Antibody Fv variants against a Rathayibacter PqqD family protein

A tyrosine on a strand of the target, a PqqD family protein from an unclassified Rathayibacter, stood out in the site because both chains of the starting antibody Fv converged on it. The site also took in helices bearing hydrophobic and charged side chains. All structures and outcomes here were computed predictions, and none was measured at the bench.

Target sequence: MRADTRRLRWRRHPDTAFVDVRGRILVLPLTPSPMSSPYAMQASVAEAWRVLAADAQDFTDIAERLALLHGVAADTIVDDLERMLTEMEKLMLVESLR

Starting design: VH: QVQLVQSGAEVKKPGSSVKVSCKASGGILSNLAFHWVRQAPGQGLEWMGGIDESLDILDYNQRFKGRVTITADESTSTAYMELSSLRSEDTAVYYCARVSSVFRDLINLGYWGQGTLVTVSS VL: DIVMTQTPLSLSVTPGQPASISCRSSQSLLHSNGNILLHWYLQKPGQSPQLLIYFASNRESGVPDRFSGSGSGTDFTLKISRVEAEDVGVYYCMQSLQLPLTFGQGTKLEIK

Backbone model:
Amino acid sequence: MRADTRRLRWRRHPDTAFVDVRGRILVLPLTPSPMSSPYAMQASVAEAWRVLAADAQDFTDIAERLALLHGVAADTIVDDLERMLTEMEKLMLVESLR
Amino acid sequence: QVQLVQSGAEVKKPGSSVKVSCKASGGILSNLAFHWVRQAPGQGLEWMGGIDESLDILDYNQRFKGRVTITADESTSTAYMELSSLRSEDTAVYYCARVSSVFRDLINLGYWGQGTLVTVSS
Amino acid sequence: DIVMTQTPLSLSVTPGQPASISCRSSQSLLHSNGNILLHWYLQKPGQSPQLLIYFASNRESGVPDRFSGSGSGTDFTLKISRVEAEDVGVYYCMQSLQLPLTFGQGTKLEIK
Repeated sequence: MRADTRRLRWRRHPDTAFVDVRGRILVLPLTPSPMSSPYAMQASVAEAWRVLAADAQDFTDIAERLALLHGVAADTIVDDLERMLTEMEKLMLVESLR
Repeated sequence: QVQLVQSGAEVKKPGSSVKVSCKASGGILSNLAFHWVRQAPGQGLEWMGGIDESLDILDYNQRFKGRVTITADESTSTAYMELSSLRSEDTAVYYCARVSSVFRDLINLGYWGQGTLVTVSS
Repeated sequence: DIVMTQTPLSLSVTPGQPASISCRSSQSLLHSNGNILLHWYLQKPGQSPQLLIYFASNRESGVPDRFSGSGSGTDFTLKISRVEAEDVGVYYCMQSLQLPLTFGQGTKLEIK
């Protein structure tokens, strides 16, 4: 049974490669799916990717950093962050840990 | 949560132009591209064009033959669609939509405005 | 342009019974990143379209699990395991592999 997204810790999937080119992040999952082209992220999504790390972070810590970067309260970020992490996990770009 | 609020209904004469606005709120971590889709009475959905987060036009549907102009104002999170040389067959509900995927190439129009009825009659 | 063809165009279903809607594309909707860029929308009477299924088989948040999508290549299906009164409206498939974005003709679902 999967725990609530907001109670998990999150990190970049260890099997990803990415480059940052003039504010655009191009990211490629390396396993288990052999992909031939990367996903592109820009603007606020690219900033969110830069906040993620190889080491896992609490969801709330990620939300607070993003809220600071955007000059908003953290509770305005949490729904967006939950959606982003859920999509990225389905695409094998991030992973959640208890 | 992203919400899209469009400008109100309009009645226009043939040969004139209409400009519909779409203001986005929420969605700080979202794809900022705007898409426009219209629906004539009793008909299906027809994509008109889109503009990306850098204010570059993604494309216009060639069925409109250059009558569509899409713009956006980043400071107000508002997109605009202007349709010129209006005809009676342009009577439709005009929707703005935004992508819910965070990835640029994965367009899955997850957020929709309430629609704006434009009636073209003499 | 990619042509999207839906069948049937109209469907009348007894409450509690299953429903199935087909969508066929004129070419494969497989993106080079492995995602299938086929989506399903419901437009309830008097409302804007709402996303039900994205990437052929993923349910959008808040969509009941009685909705499921399947298919690959050019042939796609939306299934409703037990139709409820709130499911009435017009269902559209849409492809987003290429611009222009194109929709199927729509399938009107009614309750008997």

Numbering runs sequentially along each chain, and binder residues are marked VH or VL. At the start, target Tyr39 was met by VH Phe103 and Leu106 and by VL Asn33 and Asn35. VH Ile28 and Leu29 lay against target Ile77, while VH Ser101 and the backbone of VH Val102 hydrogen-bonded to target Glu87.

Variant 1. VH p.Ile28Asn/p.Ser101Lys was predicted to bind far more weakly than the start. In CDR-H1, VH Ile28 had rested against target His70, Val72 and Ile77, and in CDR-H3, VH Ser101 had bonded to target Glu87. The variant could not be placed reliably, so its contacts were unknown. Lost hydrophobic packing or the bulk of lysine may have been responsible. The start remained the working design.

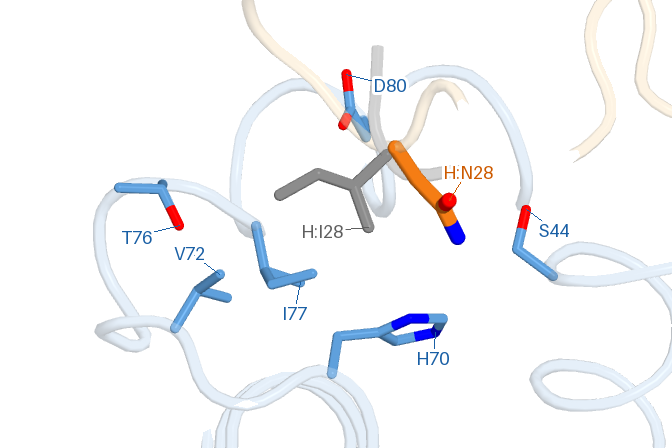
VH p.Ile28Asn overlaid on the earlier pose near target His70, Val72 and Ile77, with the old side chain gray, the new one orange and target residues blue. Each close-up shows one of several predicted models, with close polar atoms joined by dashes; the text counts only contacts that most of the models share.

Variant 2. With VH p.Leu32Pro/VL p.Asn58Asp, the modelled interaction got stronger. VH Leu32 in CDR-H1 had made no stable contact, whereas proline sat against target Gln42 and Ala43. In CDR-L2, VL Asn58 had only grazed target Lys90, and the negatively charged aspartate formed a salt bridge with it. Around target Gln42, VH Asp52 and Leu55 also took over from VH Glu53 and Arg104. Either swap could have driven the gain, and both entered the working design.

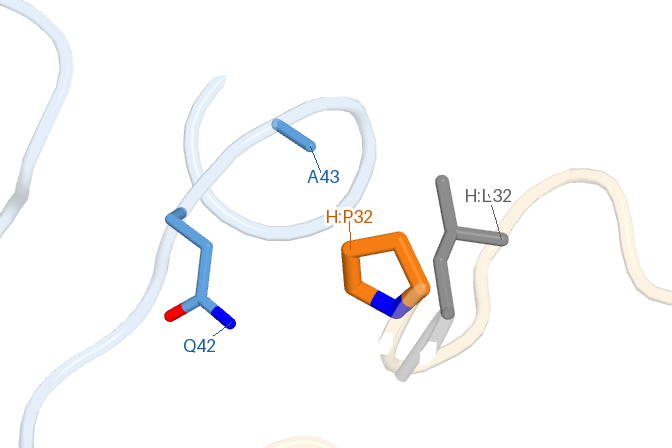
VH p.Leu32Pro with target Gln42 and Ala43.

Variant 3. VL p.Ser32Asp/p.Asn35Ile, both in CDR-L1, weakened the modelled interaction. The hydrogen bond from VL position 32 moved from target Ser37 to Ser36. VL Ile35 touched target Leu91 but could not reproduce asparagine's bond to target Tyr39. VL Asn33 picked up a bond to that tyrosine, so the contacts did not clearly explain the decline.

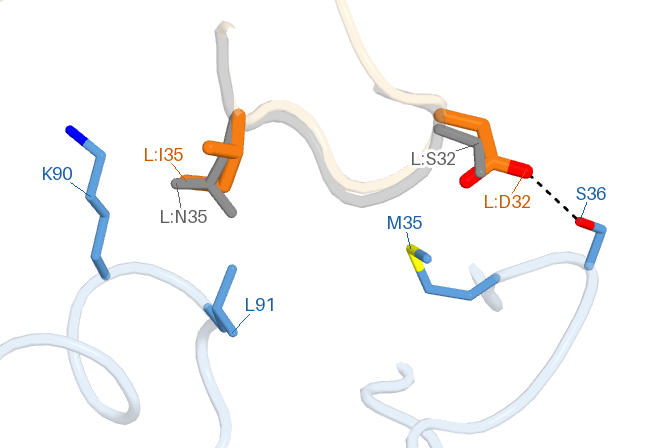
VL p.Ser32Asp/p.Asn35Ile near target Ser36 and Leu91, with the old binder overlaid on the new pose.

Variant 4. Predicted binding was much weaker for VH p.Leu29Phe/p.Ser101Gly. VH Leu29 had nestled among target Leu66, Ile77, Asp80 and Leu81. The larger ring reached target Ser44 and Met84 but gave up Ile77 and the backbone's bond to Asp80. Glycine had no hydroxyl for target Glu87, and VH Arg104 lost its backbone pairing with target Ala40, suggesting a wider disturbance.

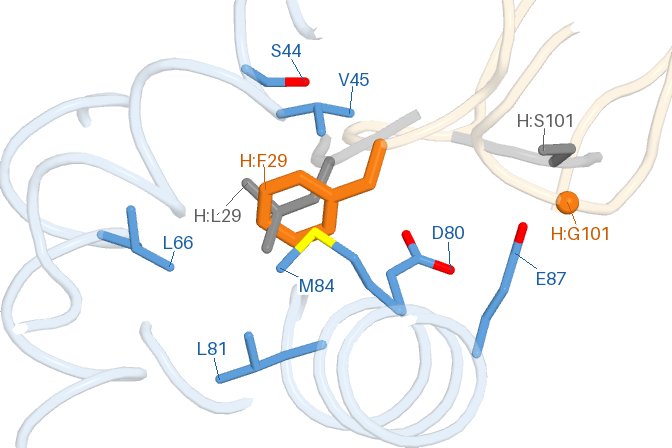
VH p.Leu29Phe/p.Ser101Gly with target Leu66, Asp80, Leu81, Met84 and Glu87.

Variant 5. VH p.Asp52Glu left the modelled interaction essentially unchanged. Both acids at this CDR-H2 position hydrogen-bonded to target Gln42, and the longer glutamate added packing against it without evident benefit. The working design kept aspartate.

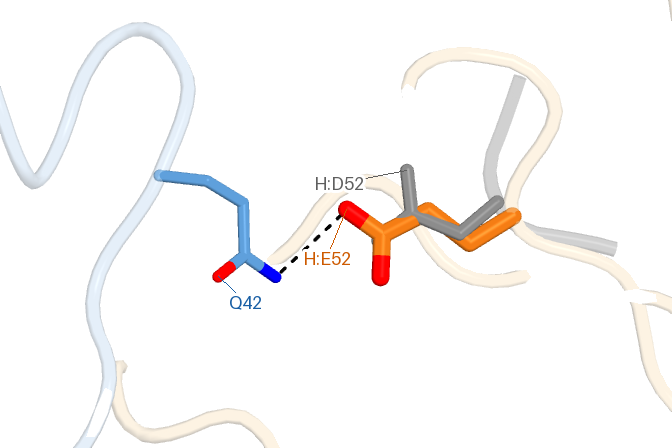
VH p.Asp52Glu beside target Gln42.

Variant 6. VH p.Ser101Asp was predicted to bind more weakly. Serine's bond to target Glu87 disappeared, and aspartate found no lasting partner. A carboxylate normally cannot donate a hydrogen bond and would repel the glutamate, a likely reason for the loss. Next door, VH Val102 also came away from target Met84.

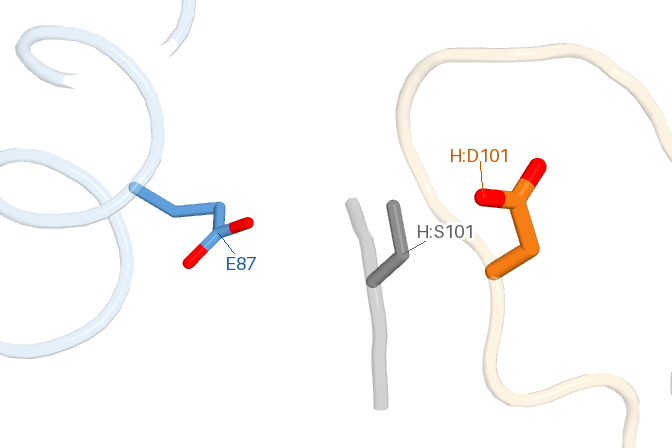
VH p.Ser101Asp with target Glu87.

Variant 7. After VH p.Ile28Thr/p.Ser101Gly, the modelled interaction got much weaker. Threonine, branched like isoleucine, retained the backbone bonds to target Ser44 and Asp80 and the contacts with target His70 and Ile77. Glycine again forfeited the bond to target Glu87. That was the more visible loss, although a cost from the smaller, more polar threonine could not be excluded.

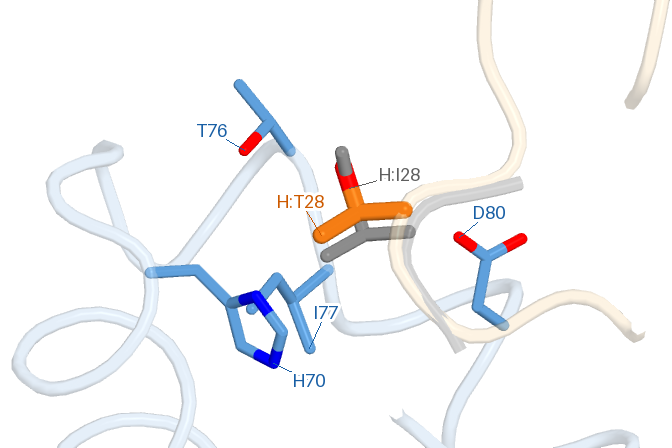
VH p.Ile28Thr with target His70, Thr76, Ile77 and Asp80.

Variant 8. VH p.Phe103Leu was predicted to bind about as tightly as the working design. Leucine at this CDR-H3 position still reached target Tyr39, Met41, Leu91 and Leu93, though no longer Glu87 or Met88. The patch apparently accepted a hydrophobic side chain without a ring. Phenylalanine was retained.

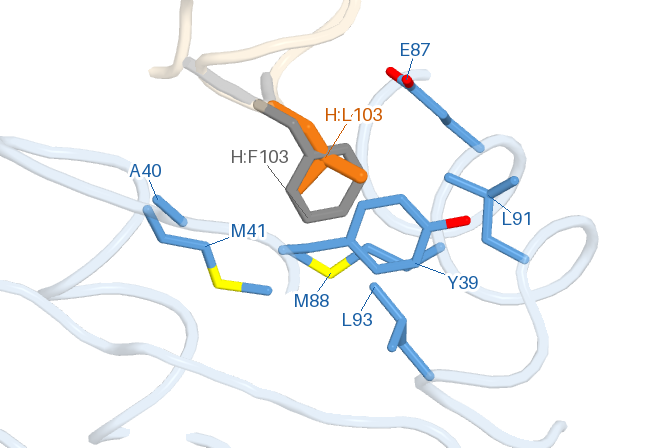
VH p.Phe103Leu among target Tyr39, Met41, Met88, Leu91 and Leu93.

Variant 9. VH p.Arg104Thr strengthened the modelled interaction. Arginine in CDR-H3 had lain against target Ala40, in a strand, and paired with it backbone to backbone. Threonine preserved both contacts, added a side-chain hydrogen bond to the same backbone and touched target Gln42. Its short reach probably suited the strand, placing a hydroxyl right beside the main chain. Although VH Phe103 lost contact with target Met88, the swap joined the working design.

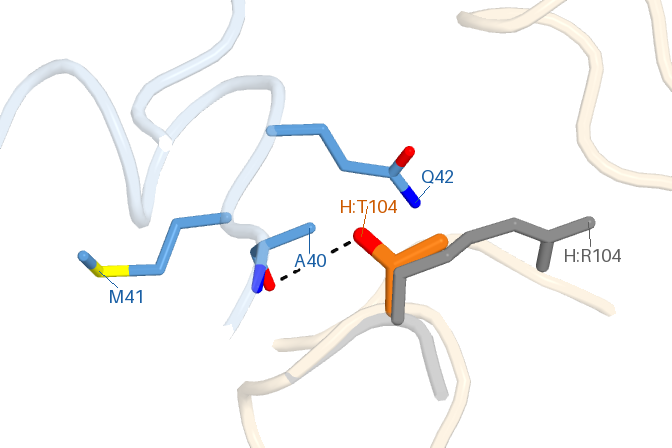
VH p.Arg104Thr alongside target Ala40, Met41 and Gln42.

Variant 10. The Fv carrying VH p.Ser100Asn/p.Tyr111Gln was predicted to bind more weakly. In CDR-H3, VH position 100 only brushed target Glu87 before and after. VH Tyr111 had hydrogen-bonded to target Arg83, which the shorter glutamine perhaps could not reach. VH Thr104 also lost its side-chain bond to target Ala40. Neither swap was tested alone.

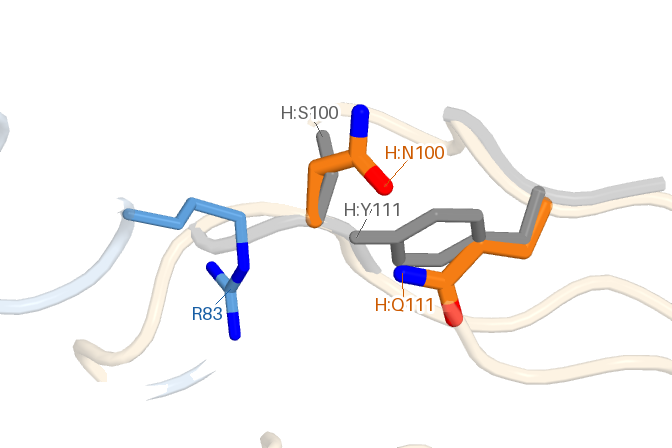
VH p.Ser100Asn/p.Tyr111Gln with target Arg83.

Variant 11. VH p.Phe103Arg made the modelled interaction far weaker. Arginine still touched target Tyr39 and Leu91 but let go of Met41, Glu87 and Leu93, and VH Leu106 slipped off target Tyr39. Since leucine had been tolerated, the likely problem was a charge placed in a largely hydrophobic patch.

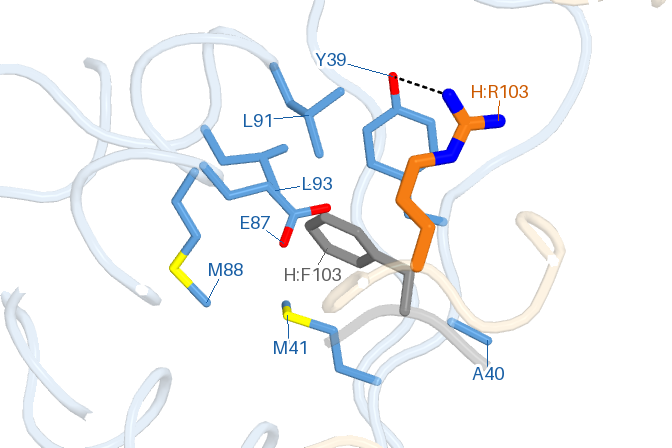
VH p.Phe103Arg among target Tyr39, Met41, Leu91 and Leu93.

Variant 12. With VH p.Ser54Asp/p.Thr104Arg, predicted binding weakened. VH Ser54 in CDR-H2 had skimmed target Gln42 and Ala43, and aspartate made no persistent contact. The restored arginine kept only the backbone pairing with target Ala40, losing threonine's extra bond and packing. This agreed with variant 9, though the aspartate may have contributed.

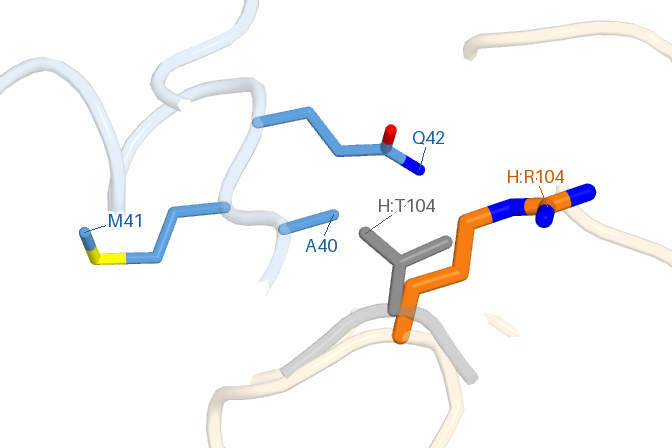
VH p.Thr104Arg alongside target Ala40, Met41 and Gln42.

Variant 13. VL p.Ser32Asn made little difference to the modelled interaction. Serine's hydrogen bond to target Ser37 gave way to glancing contacts with target Met35, Ser36 and Ser37, suggesting that the bond to this loop mattered little. Serine stayed in the working design.

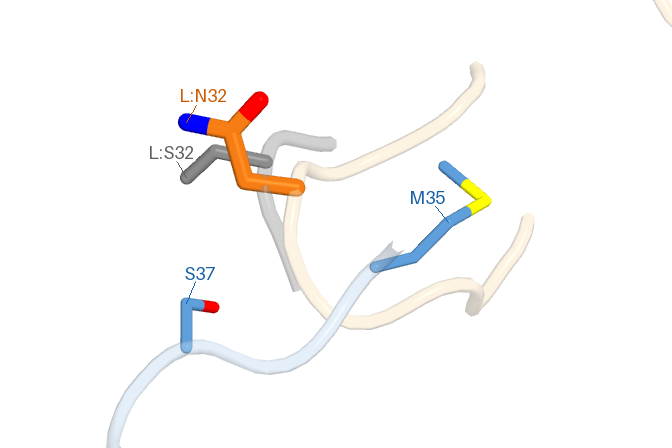
VL p.Ser32Asn near target Met35 and Ser37.

Variant 14. VH p.Ile28Leu/VL p.Tyr54Arg was predicted to bind more weakly. Leucine maintained the backbone bonds and the packing against target Val72 and Ile77, but lost His70 and Thr76. In the VL framework, tyrosine's bond to target Lys90 vanished, and the new arginine sat near target Arg83. Poorer fit and repulsion between positive charges were both plausible causes.

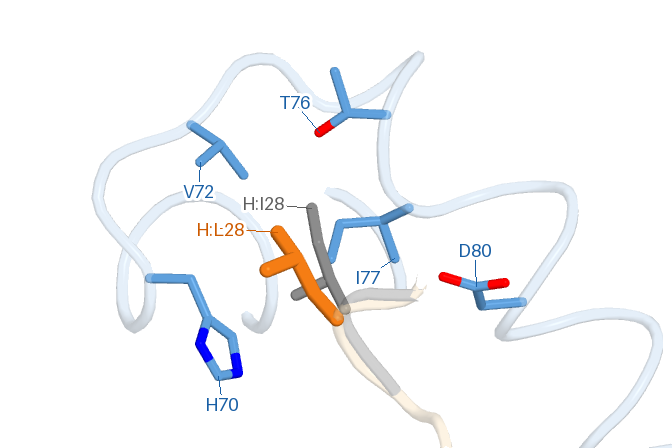
VH p.Ile28Leu with target His70, Val72, Thr76 and Ile77.

Variant 15. Under VH p.Ser100Arg/VL p.Tyr54Phe, the modelled interaction held roughly steady. VH position 100 remained on the fringe of target Glu87, and VL Phe54 lacked the hydroxyl that had bonded to target Lys90. That bond therefore seemed dispensable and was unlikely to explain variant 14 by itself. Neither swap was carried forward.

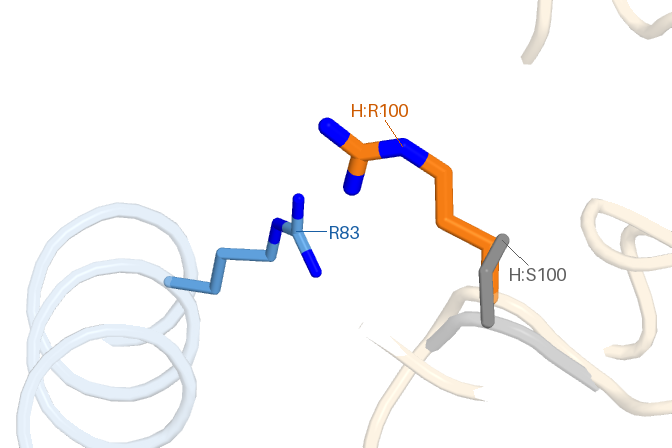
VH p.Ser100Arg with target Arg83.

The best design overall was variant 9, which carried VH p.Leu32Pro/p.Arg104Thr and VL p.Asn58Asp. It had a confidently modelled interface and was predicted to bind far more tightly than the start.

Final design: VH: QVQLVQSGAEVKKPGSSVKVSCKASGGILSNPAFHWVRQAPGQGLEWMGGIDESLDILDYNQRFKGRVTITADESTSTAYMELSSLRSEDTAVYYCARVSSVFTDLINLGYWGQGTLVTVSS VL: DIVMTQTPLSLSVTPGQPASISCRSSQSLLHSNGNILLHWYLQKPGQSPQLLIYFASDRESGVPDRFSGSGSGTDFTLKISRVEAEDVGVYYCMQSLQLPLTFGQGTKLEIK

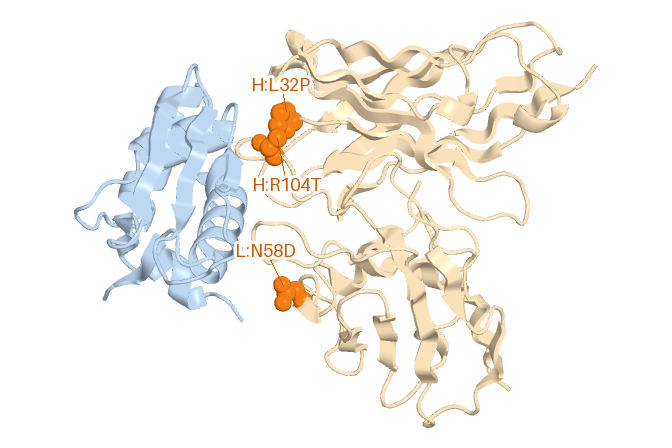
The final complex, with the target pale blue, the binder pale orange and side chains that differ from the start as orange spheres.

Along the target strand, the predictions favored threonine at VH 104, bonded twice to the backbone of target Ala40, next to a hydrophobic phenylalanine or leucine at VH 103 covering target Tyr39, Met41, Leu91 and Leu93. On the helices they favored a small hydrogen-bond donor, VH Ser101, facing target Glu87. Evidence from paired swaps also supported aliphatic VH Ile28 and Leu29 around target Ile77, VH Tyr111 at target Arg83, and VH Pro32 at target Gln42 together with an acidic VL Asp58 at target Lys90. VH 52 and VL 32 tolerated a conservative swap. The predictions argued against arginine at VH 103 or 104 and aspartate at VH 101 and, less certainly, against glycine or lysine at VH 101 and a positive charge at VL 54 beside target Arg83.